Researcher: A binder for this bacterial acetyltransferase faces a site made largely of strands and loops, where polar backbone groups lie among greasy and positively charged side chains. How does a minibinder satisfy them all?

The target sequence: MRFGKFCSVAYGVKIGLNPHPINYVTTSPLFYMKRGGLVNEDLYDEYNEKVIIEHDVWIGANVLVKTGVRIGTGSIIAAGAVVTRDVPPYAIVGGVPSKIIKYRFERDVIDELLKSKWWEKDIQILKKHYRKITNPIEFLNSFNK

The 85-residue starting design: MKKKYRIIIEVYGEDNDEVFEFEAESEEEAERKFDEYIKKAVEKNFPGFDVEEFLESLSHIFESEDNVMVLEIPGGFIILLLEEL

Here is the predicted structure of the unmutated complex.
């Protein structure tokens, strides 16, 4: 699993639980992994998918994240959500299973934030413009001049 | 290469933040030192919180370059800062 810059993660979050095949006759590793002691070969690749948490993600308390999910930059995961699918950038998701509730900003603002890659900028430069952090357009304009 | 790390522990309703600074030459060393400092600080400031379970859920925090993360726990929060100033 990997975290990008400026993420906030609350307690009780669990990320990347061991997968079980859902299309075999059984979901018991006794029958598809050598370590179970009943079979002589591994029939399932348990190392297959990792979770990627991009930048500026806020993950609420007691969130569960399925293996193989990518959580996009600037997204918010409401507390108690079970994330079973990729989360688009700047989306707010919640529920079990999680669904998109809304986006933080209009599409054109999201596109400009993504193009800017503001999270890659030197932290000292970001600190200079902290008073503009309450307005994404004003904040972005600080870097264009 | 040595990198500098800063851990800030804030307890809600208290005036004093605890600050720990350390250097590490690898991500493995940084992760070990982070776990050590966090366990001690959480045992002191947030008694009864299972910090080991929480940190286990967040394994490989230091796989990212130059990072700032906020870890939220009941009663406060922890800021991890990889600082290059």
């Amino acid at each position: 699993m990997r975290f990008g810059k400026f993420c906030s993660v609350a307690y009780g979050v669990k990320i990347g639980l061991n997968p079980h095949p859902i299309n075999y006759v059984t979901t018991s590793p006794l029958f598809y992994m050598k370590r179970g002691g009943l079979v002589n070969e591994d029939l399932y690749d348990e190392y297959n998918e990792k979770v990627i948490i991009e930048h500026d993600v806020w993950i609420g308390a007691n969130v569960l994240v399925k293996t193989g999910v990518r959580i996009g930059t600037g997204s918010i995961i409401a507390a108690g959500a079970v994330v079973t699918r990729d989360v688009p950038p700047y989306a707010i998701v919640g529920g079990v299973p999680s669904k998109i509730i809304k986006y933080r900003f209009e599409r054109d603002v999201i596109d400009e934030l993504l193009k800017s890659k503001w999270w890659e900028k030197d932290i000292q430069i970001l600190k200079k413009h902290y008073r503009k952090i309450t307005n994404p357009i004003e904040f972005l304009n600080s870097f264009n001049k | 290469m040595k990198k500098k790390y800063r851990i800030i522990i804030e307890v809600y309703g208290e005036d004093n933040d605890e600050v720990f600074e350390f250097e590490a030459e690898s991500e493995e060393e940084a992760e070990r030192k982070f776990d050590e400092y966090i366990k001690k600080a959480v045992e002191k400031n947030f008694p009864g919180f299972d910090v080991e379970e929480f940190l286990e859920s967040l394994s490989h925090i230091f796989e990212s370059e130059d990072n700032v993360m906020v870890l939220e726990i009941p009663g406060g929060f922890i800021i991890l800062l990889l600082e290059e100033l």

Modeller: We can compare each mutant with the current lead, beginning with that design. Nothing is measured in a laboratory: structures and outcomes alike come from computational prediction.

Researcher: True or false: serine in place of the binder's His60 changes binding very little.

Modeller: False; predicted binding improves, and this becomes the current lead. The starting design cannot be placed reliably on the target, whereas the mutant can, with Ser60 in helix 2 grazing target Met1 and Phe3. A smaller side chain may let the helix settle closer.

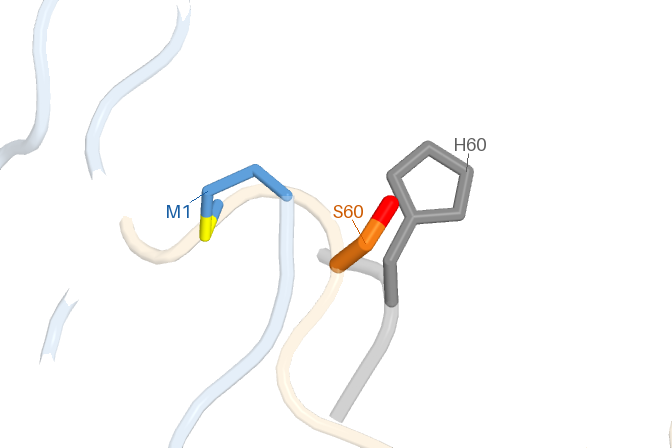
Serine in place of His60 near target Met1, with the old side chain gray, the new one orange and the target blue. The close-ups each come from a single predicted structure, whose polar contacts are dashed; the description keeps to bonds found in a majority of the models.

Researcher: Do valine in place of Ser57, threonine in place of Val70 and lysine in place of Glu84 make a weaker binder?

Modeller: Not weaker; predicted stronger, in fact, and all are kept. In helix 2, Val57 trades serine's contacts with target Val13, Lys14 and Ile15 for hydrophobic packing against Phe3 and Val9, while binder Leu58 and Ile61 lose contacts. Thr70, in strand 3, preserves backbone pairing with target Cys7 and Val9, and Lys84 has no lasting contact. No substitution can take sole credit.

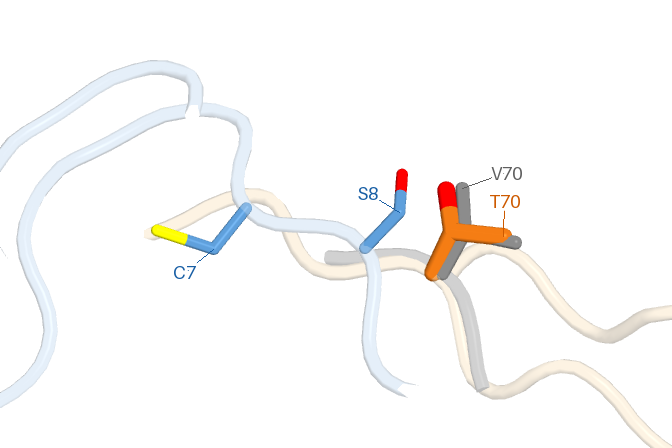
Threonine in place of Val70, with target Cys7 and Ser8.

Researcher: Predict how valine in place of Ile38 and glutamate in place of Asp66 affect complex formation.

Modeller: It is predicted to be favoured, so both carry forward. In strand 3, Asp66 only brushes target Lys5, but the longer glutamate forms a salt bridge with it. Binder Asn67 also gains a hydrogen bond to the backbone of target Phe3. Val38, in helix 1, makes no stable contact, though it could contribute indirectly.

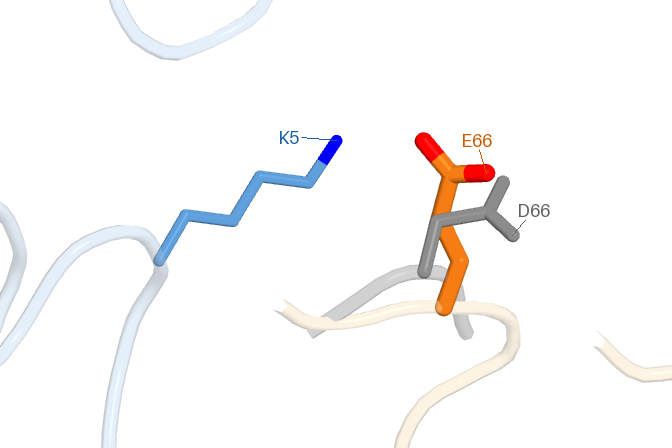
Glutamate in place of Asp66, with target Lys5.

Researcher: True or false: asparagine in place of Glu52 changes binding very little.

Modeller: True, as modelled, and the current lead stays. Neither side chain at this helix 2 position engages the target, which probably makes the charge dispensable.

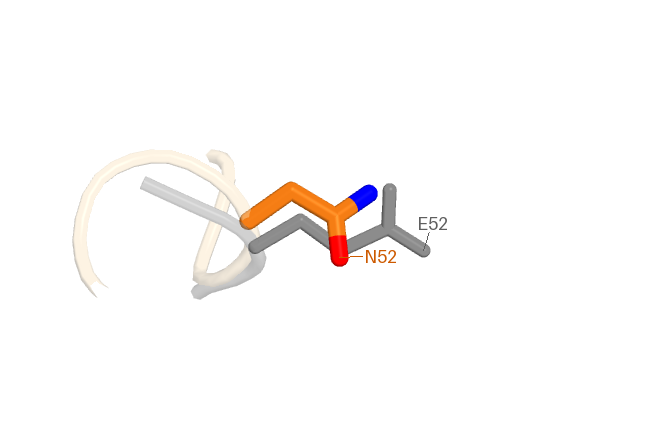
Asparagine in place of Glu52, with no target residue close enough to show.

Researcher: I wonder whether histidine in place of Leu81 and lysine in place of Glu83 weaken binding.

Modeller: They are predicted to strengthen it, and both are retained. In strand 4, His81 rests against target Ile123, which leucine hardly reaches; position 83 has no steady partner either way. Binder Glu66 also meets Ile123, giving up its salt bridge, so that bridge seems inessential. Binder Asn67 swaps its bond to target Phe3 for packing against Lys5, and binder Met69 leaves target Cys7.

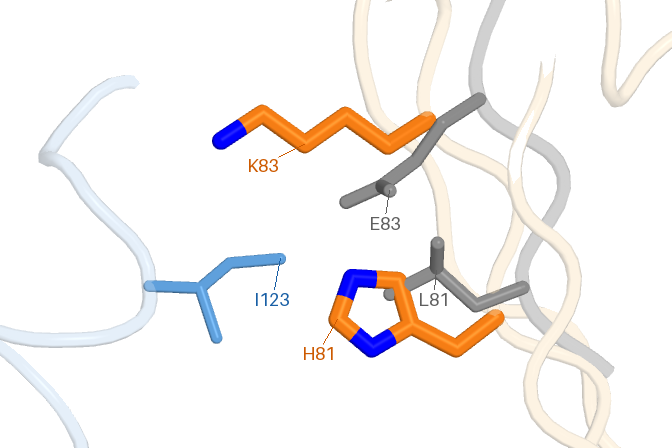
Histidine in place of Leu81 and lysine in place of Glu83, with target Ile123.

Researcher: Predict the effect of aspartate in place of Ile73 on complex formation.

Modeller: It is predicted to be about unaffected, so Ile73 stays. In strand 3, aspartate lies against target Tyr11, which isoleucine only skims, but binder Phe49 loses its own contact with that ring. The two effects may cancel.

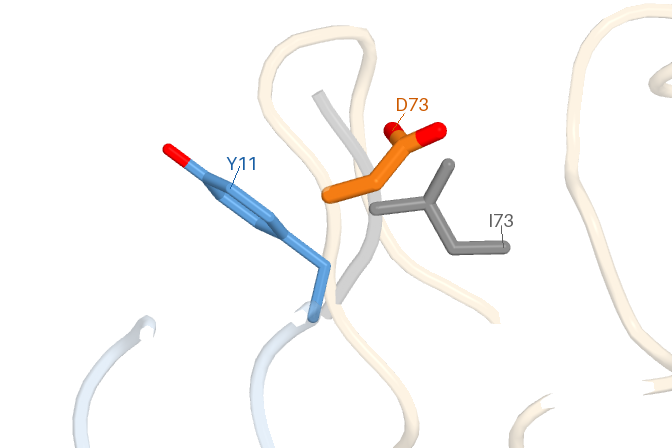
Aspartate in place of Ile73, with target Tyr11.

Researcher: True or false: binding changes little with aspartate in place of Glu63, asparagine in place of Glu66, valine in place of Thr70 and serine in place of Glu72.

Modeller: False; predicted binding deteriorates sharply, and the mutant is dropped. The shorter Asp63 loses helix 2's salt bridge to target Arg2. In strand 3, Asn66 moves from target Ile123 to Lys5, and Ser72 lacks glutamate's hydrogen bond to target Trp58, although positions 70 and 72 keep their backbone pairing. Binder Glu56 also leaves target Met1, and binder Ser60 loses a hydrogen bond to the backbone of target Phe3. Any of these could contribute.

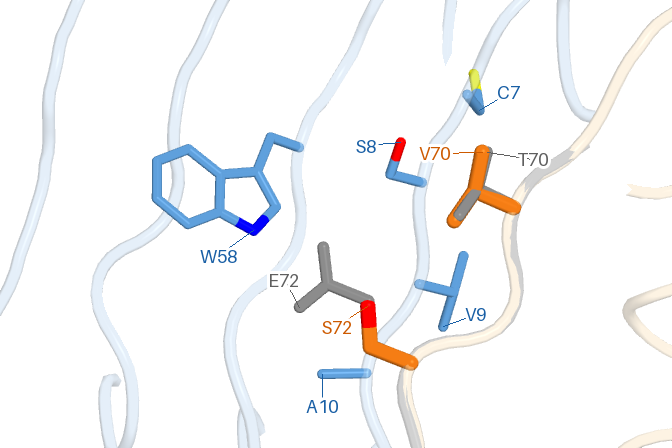
Serine in place of Glu72 and valine in place of Thr70, with target Cys7 through Ala10 and Trp58.

Researcher: Would serine in place of Val57, valine in place of Ser64 and phenylalanine in place of Glu72 make a weaker binder?

Modeller: Yes, a far weaker one by prediction, so none is kept. Ser57 holds target Phe3 but loses Met1, while Val64, in a loop, leans more fully on target Lys5. Phe72 keeps the backbone pairing and adds contact with target Ser8, but cannot make glutamate's hydrogen bond to Trp58. The previous mutant shares that loss, which suggests the bond matters without isolating it.

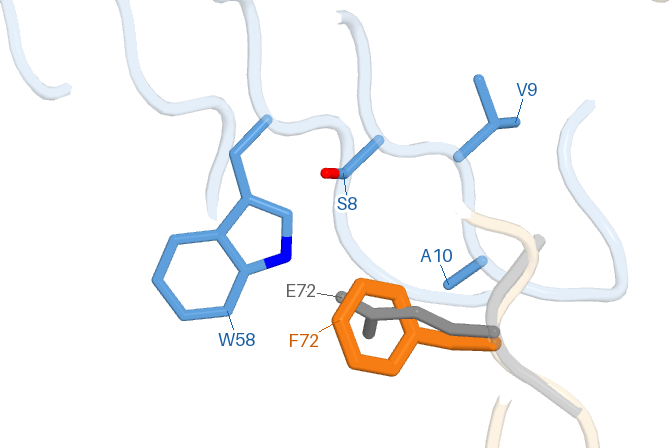
Phenylalanine in place of Glu72, with target Ser8, Val9, Ala10 and Trp58.

Researcher: Predict complex formation with glutamate in place of Lys39, glutamine in place of Glu53, lysine in place of Glu63 and glutamate in place of Ser64.

Modeller: It is predicted to be essentially unchanged, and the current lead stands. Gln53, in helix 2, keeps a hydrogen bond to the backbone of target Gly12 and adds packing against Tyr11. Glu64 settles against target Lys5, but Lys63 forfeits the salt bridge to target Arg2. Position 39, in helix 1, has no stable contact.

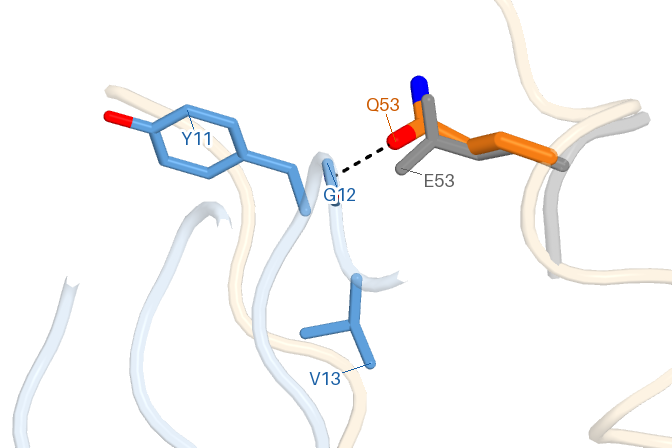
Glutamine in place of Glu53, with target Tyr11, Gly12 and Val13.

Researcher: True or false: leucine in place of Ile7, together with those same Gln53, Lys63 and Glu64 substitutions, changes binding very little.

Modeller: False; computed binding improves, making this the current lead. Gln53 and Glu64 gain the same contacts, and Lys63 disengages from the target. Relative to the previous mutant, either Leu7 in strand 1 helps or keeping Lys39 does. Neither position steadily touches the target, so contacts don't explain the difference.

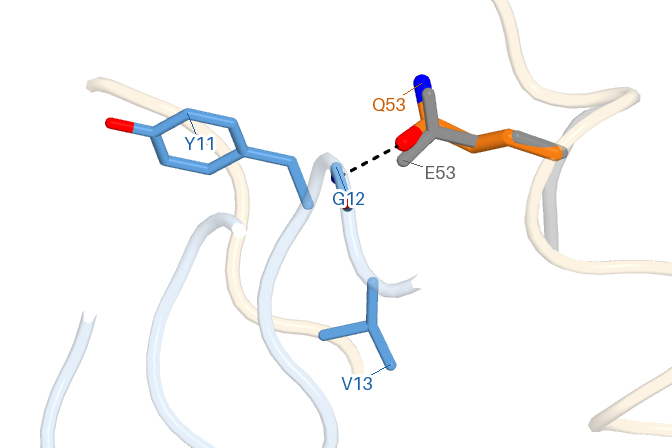
Glutamine in place of Glu53, beside target Tyr11, Gly12 and Val13.

Researcher: Is the binder weaker with proline in place of Phe54, isoleucine in place of Val57, glutamine in place of Glu64 and aspartate in place of Leu71?

Modeller: Yes, it is predicted to be much weaker and is discarded. No reliable bound arrangement emerges. In the current lead, Phe54 covers target Val9, Ala10 and Tyr11, Val57 meets target Met1, Phe3 and Val9, and Glu64 meets target Lys5. Proline removes an aromatic ring and may distort helix 2, while Asp71 puts a charge where leucine grazes the target's hydrophobic Val9. Both are plausible causes, but neither is isolated.

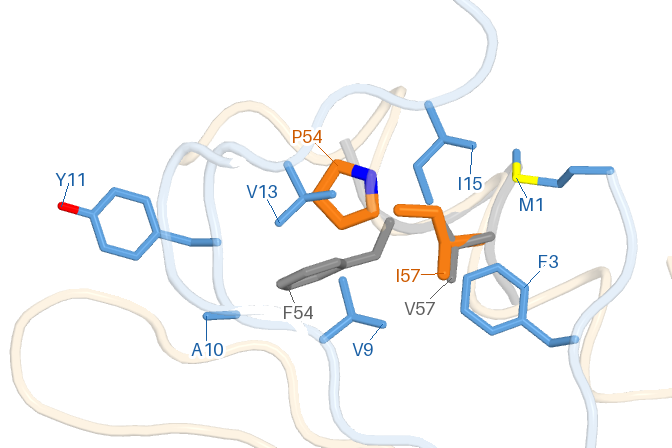
Isoleucine in place of Val57 and proline in place of Phe54, with target residues including Met1, Phe3, Val9 and Tyr11.

Researcher: Predict what serine in place of Asn67 and phenylalanine in place of Met69 do to complex formation.

Modeller: It is predicted to be disfavoured, and neither is adopted. In strand 3, Asn67 hydrogen-bonds to the backbone of target Gly4 and Phe6 and lies against Lys5; serine does none of this. Phe69 extends methionine's contact with target Phe3 to Cys7 and Val9, but binder Val57 loses target Val9 and binder Glu64 loses target Lys5. The added packing apparently fails to compensate.

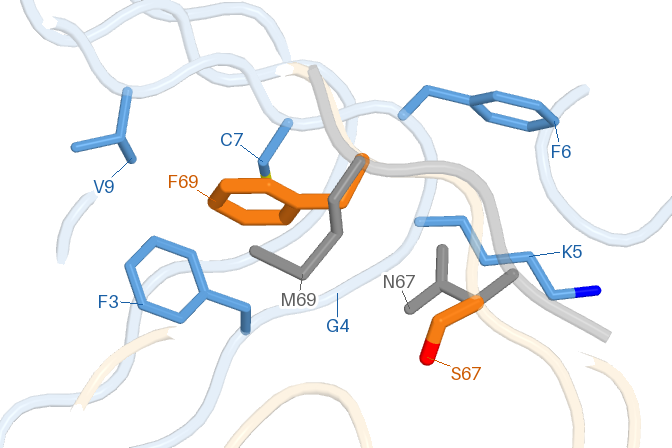
Phenylalanine in place of Met69 and serine in place of Asn67, with target Phe3 through Cys7 and Val9.

Researcher: True or false: alanine in place of Glu10 and leucine in place of Ile61 change binding very little.

Modeller: True in the prediction, so the current lead remains. Neither position, in strand 1 and helix 2 respectively, holds a target contact before or after. Binder Met69 gains target Cys7 while binder Val57 loses target Val9, perhaps an even trade.

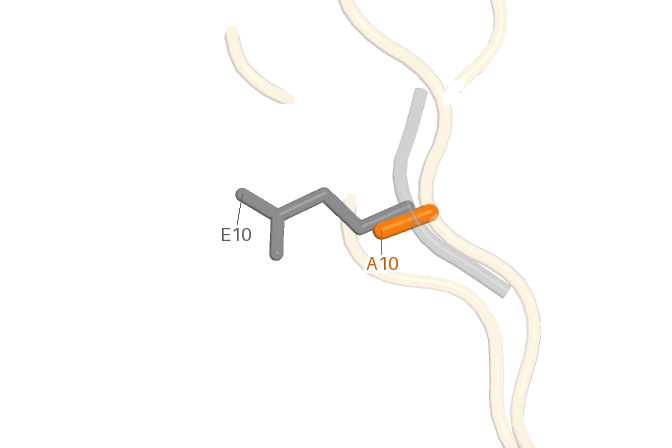
Alanine in place of Glu10, with no target residue near enough to draw.

Researcher: Might tyrosine in place of Glu56 and arginine in place of Glu66 make a weaker binder?

Modeller: Yes, predicted binding is far weaker, and both glutamates stay. Tyr56, in helix 2, keeps target Met1 and adds Ile15 and a hydrogen bond to the Val13 backbone. Arg66 still meets target Ile123. However, binder Ser60 loses its bond to target Phe3. That loss, or extra positive charge near target Arg2 and Lys5, may outweigh the new contacts.

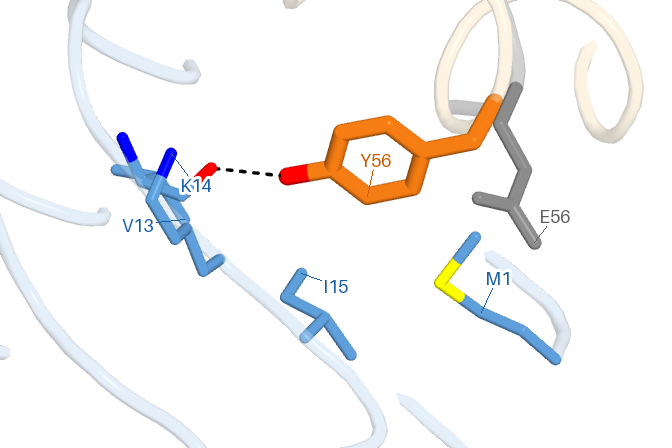
Tyrosine in place of Glu56, with target Met1, Val13, Lys14 and Ile15.

Researcher: Predict the effect on complex formation of arginine in place of both Glu56 and Ser60.

Modeller: It is predicted to be disfavoured, so the mutant is set aside. Arg56 scarcely reaches target Met1, and Arg60 bonds to the backbone of Met1 instead of Phe3. Binder Gln53 loses target Tyr11 and Gly12, and binder Val57 loses target Val9. Two long, positive side chains a turn apart may shift helix 2.

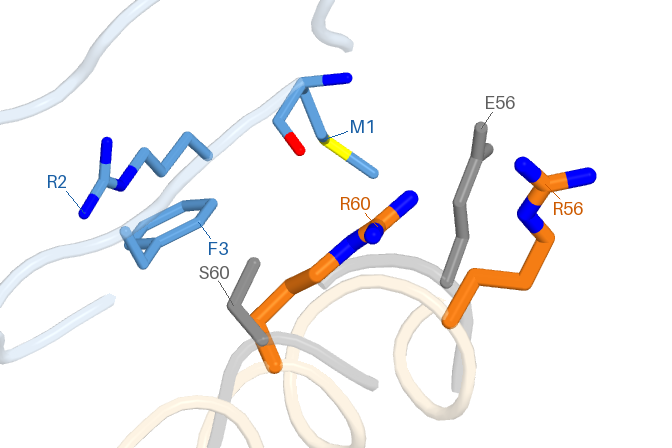
Arginine in place of both Ser60 and Glu56, with target Met1, Arg2 and Phe3.

Researcher: True or false: proline in place of Gly13 and phenylalanine in place of Val51 change binding very little.

Modeller: True; expected binding is about the same, and neither carries forward. Binder position 13 lies in a loop and 51 in helix 2, both without lasting target contacts, which may explain their tolerance.

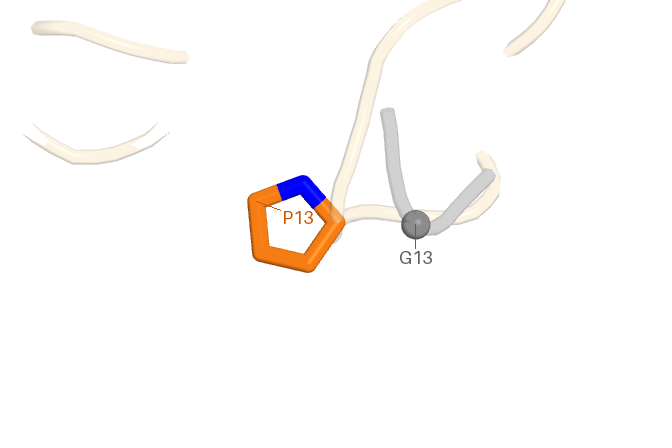
Proline in place of Gly13, with no target residue within drawing range.

Researcher: Which design is best overall?

Modeller: The mutant that introduces Leu7, Gln53, Lys63 and Glu64. It inherits Val38, Val57, Ser60, Glu66, Thr70, His81, Lys83 and Lys84. Its interface is confidently modelled, and its predicted binding is far better than the starting design's.

Its sequence: MKKKYRLIIEVYGEDNDEVFEFEAESEEEAERKFDEYVKKAVEKNFPGFDVEQFLEVLSSIFKEEENVMTLEIPGGFIILHLKKL

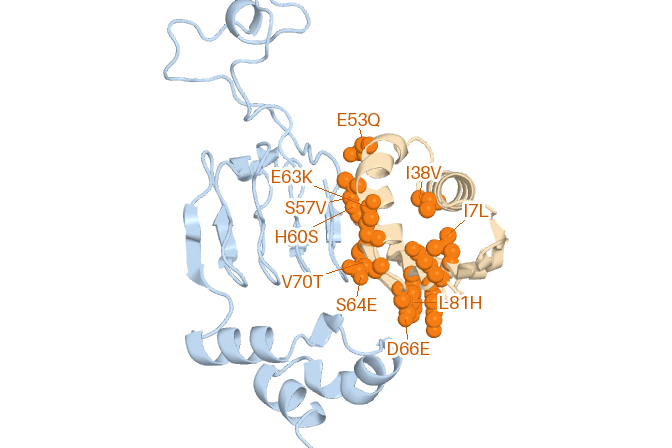
The final complex, with the target pale blue, the binder pale orange and side chains that differ from the start as orange spheres.

Researcher: What does this target want from a binder?

Modeller: The predictions favour a strand that satisfies its backbone, alongside a helix that covers its hydrophobic side chains. Binder Val68, Thr70 and Glu72 pair with the target backbone between Phe6 and Tyr11. Asparagine at 67 supplies further hydrogen bonds, and glutamate at 72 reaches target Trp58.

Hydrophobic binder residues Phe49, Phe54, Val57, Met69 and Pro74 cover the target's Met1, Phe3, Val9 and Tyr11. A small serine at 60 and glutamine at 53 bond to the target backbone, while binder Glu64 meets target Lys5, and binder Glu66 and His81 meet target Ile123.

The predictions disfavour mutants with proline at 54 and charge at 71, bulk at 60, or replacements for Glu56, Glu66, Asn67 or Glu72. Most of those warnings rest on combined substitutions, so each remains an inference. Extra contacts do not reliably improve predicted binding when established hydrogen bonds are lost.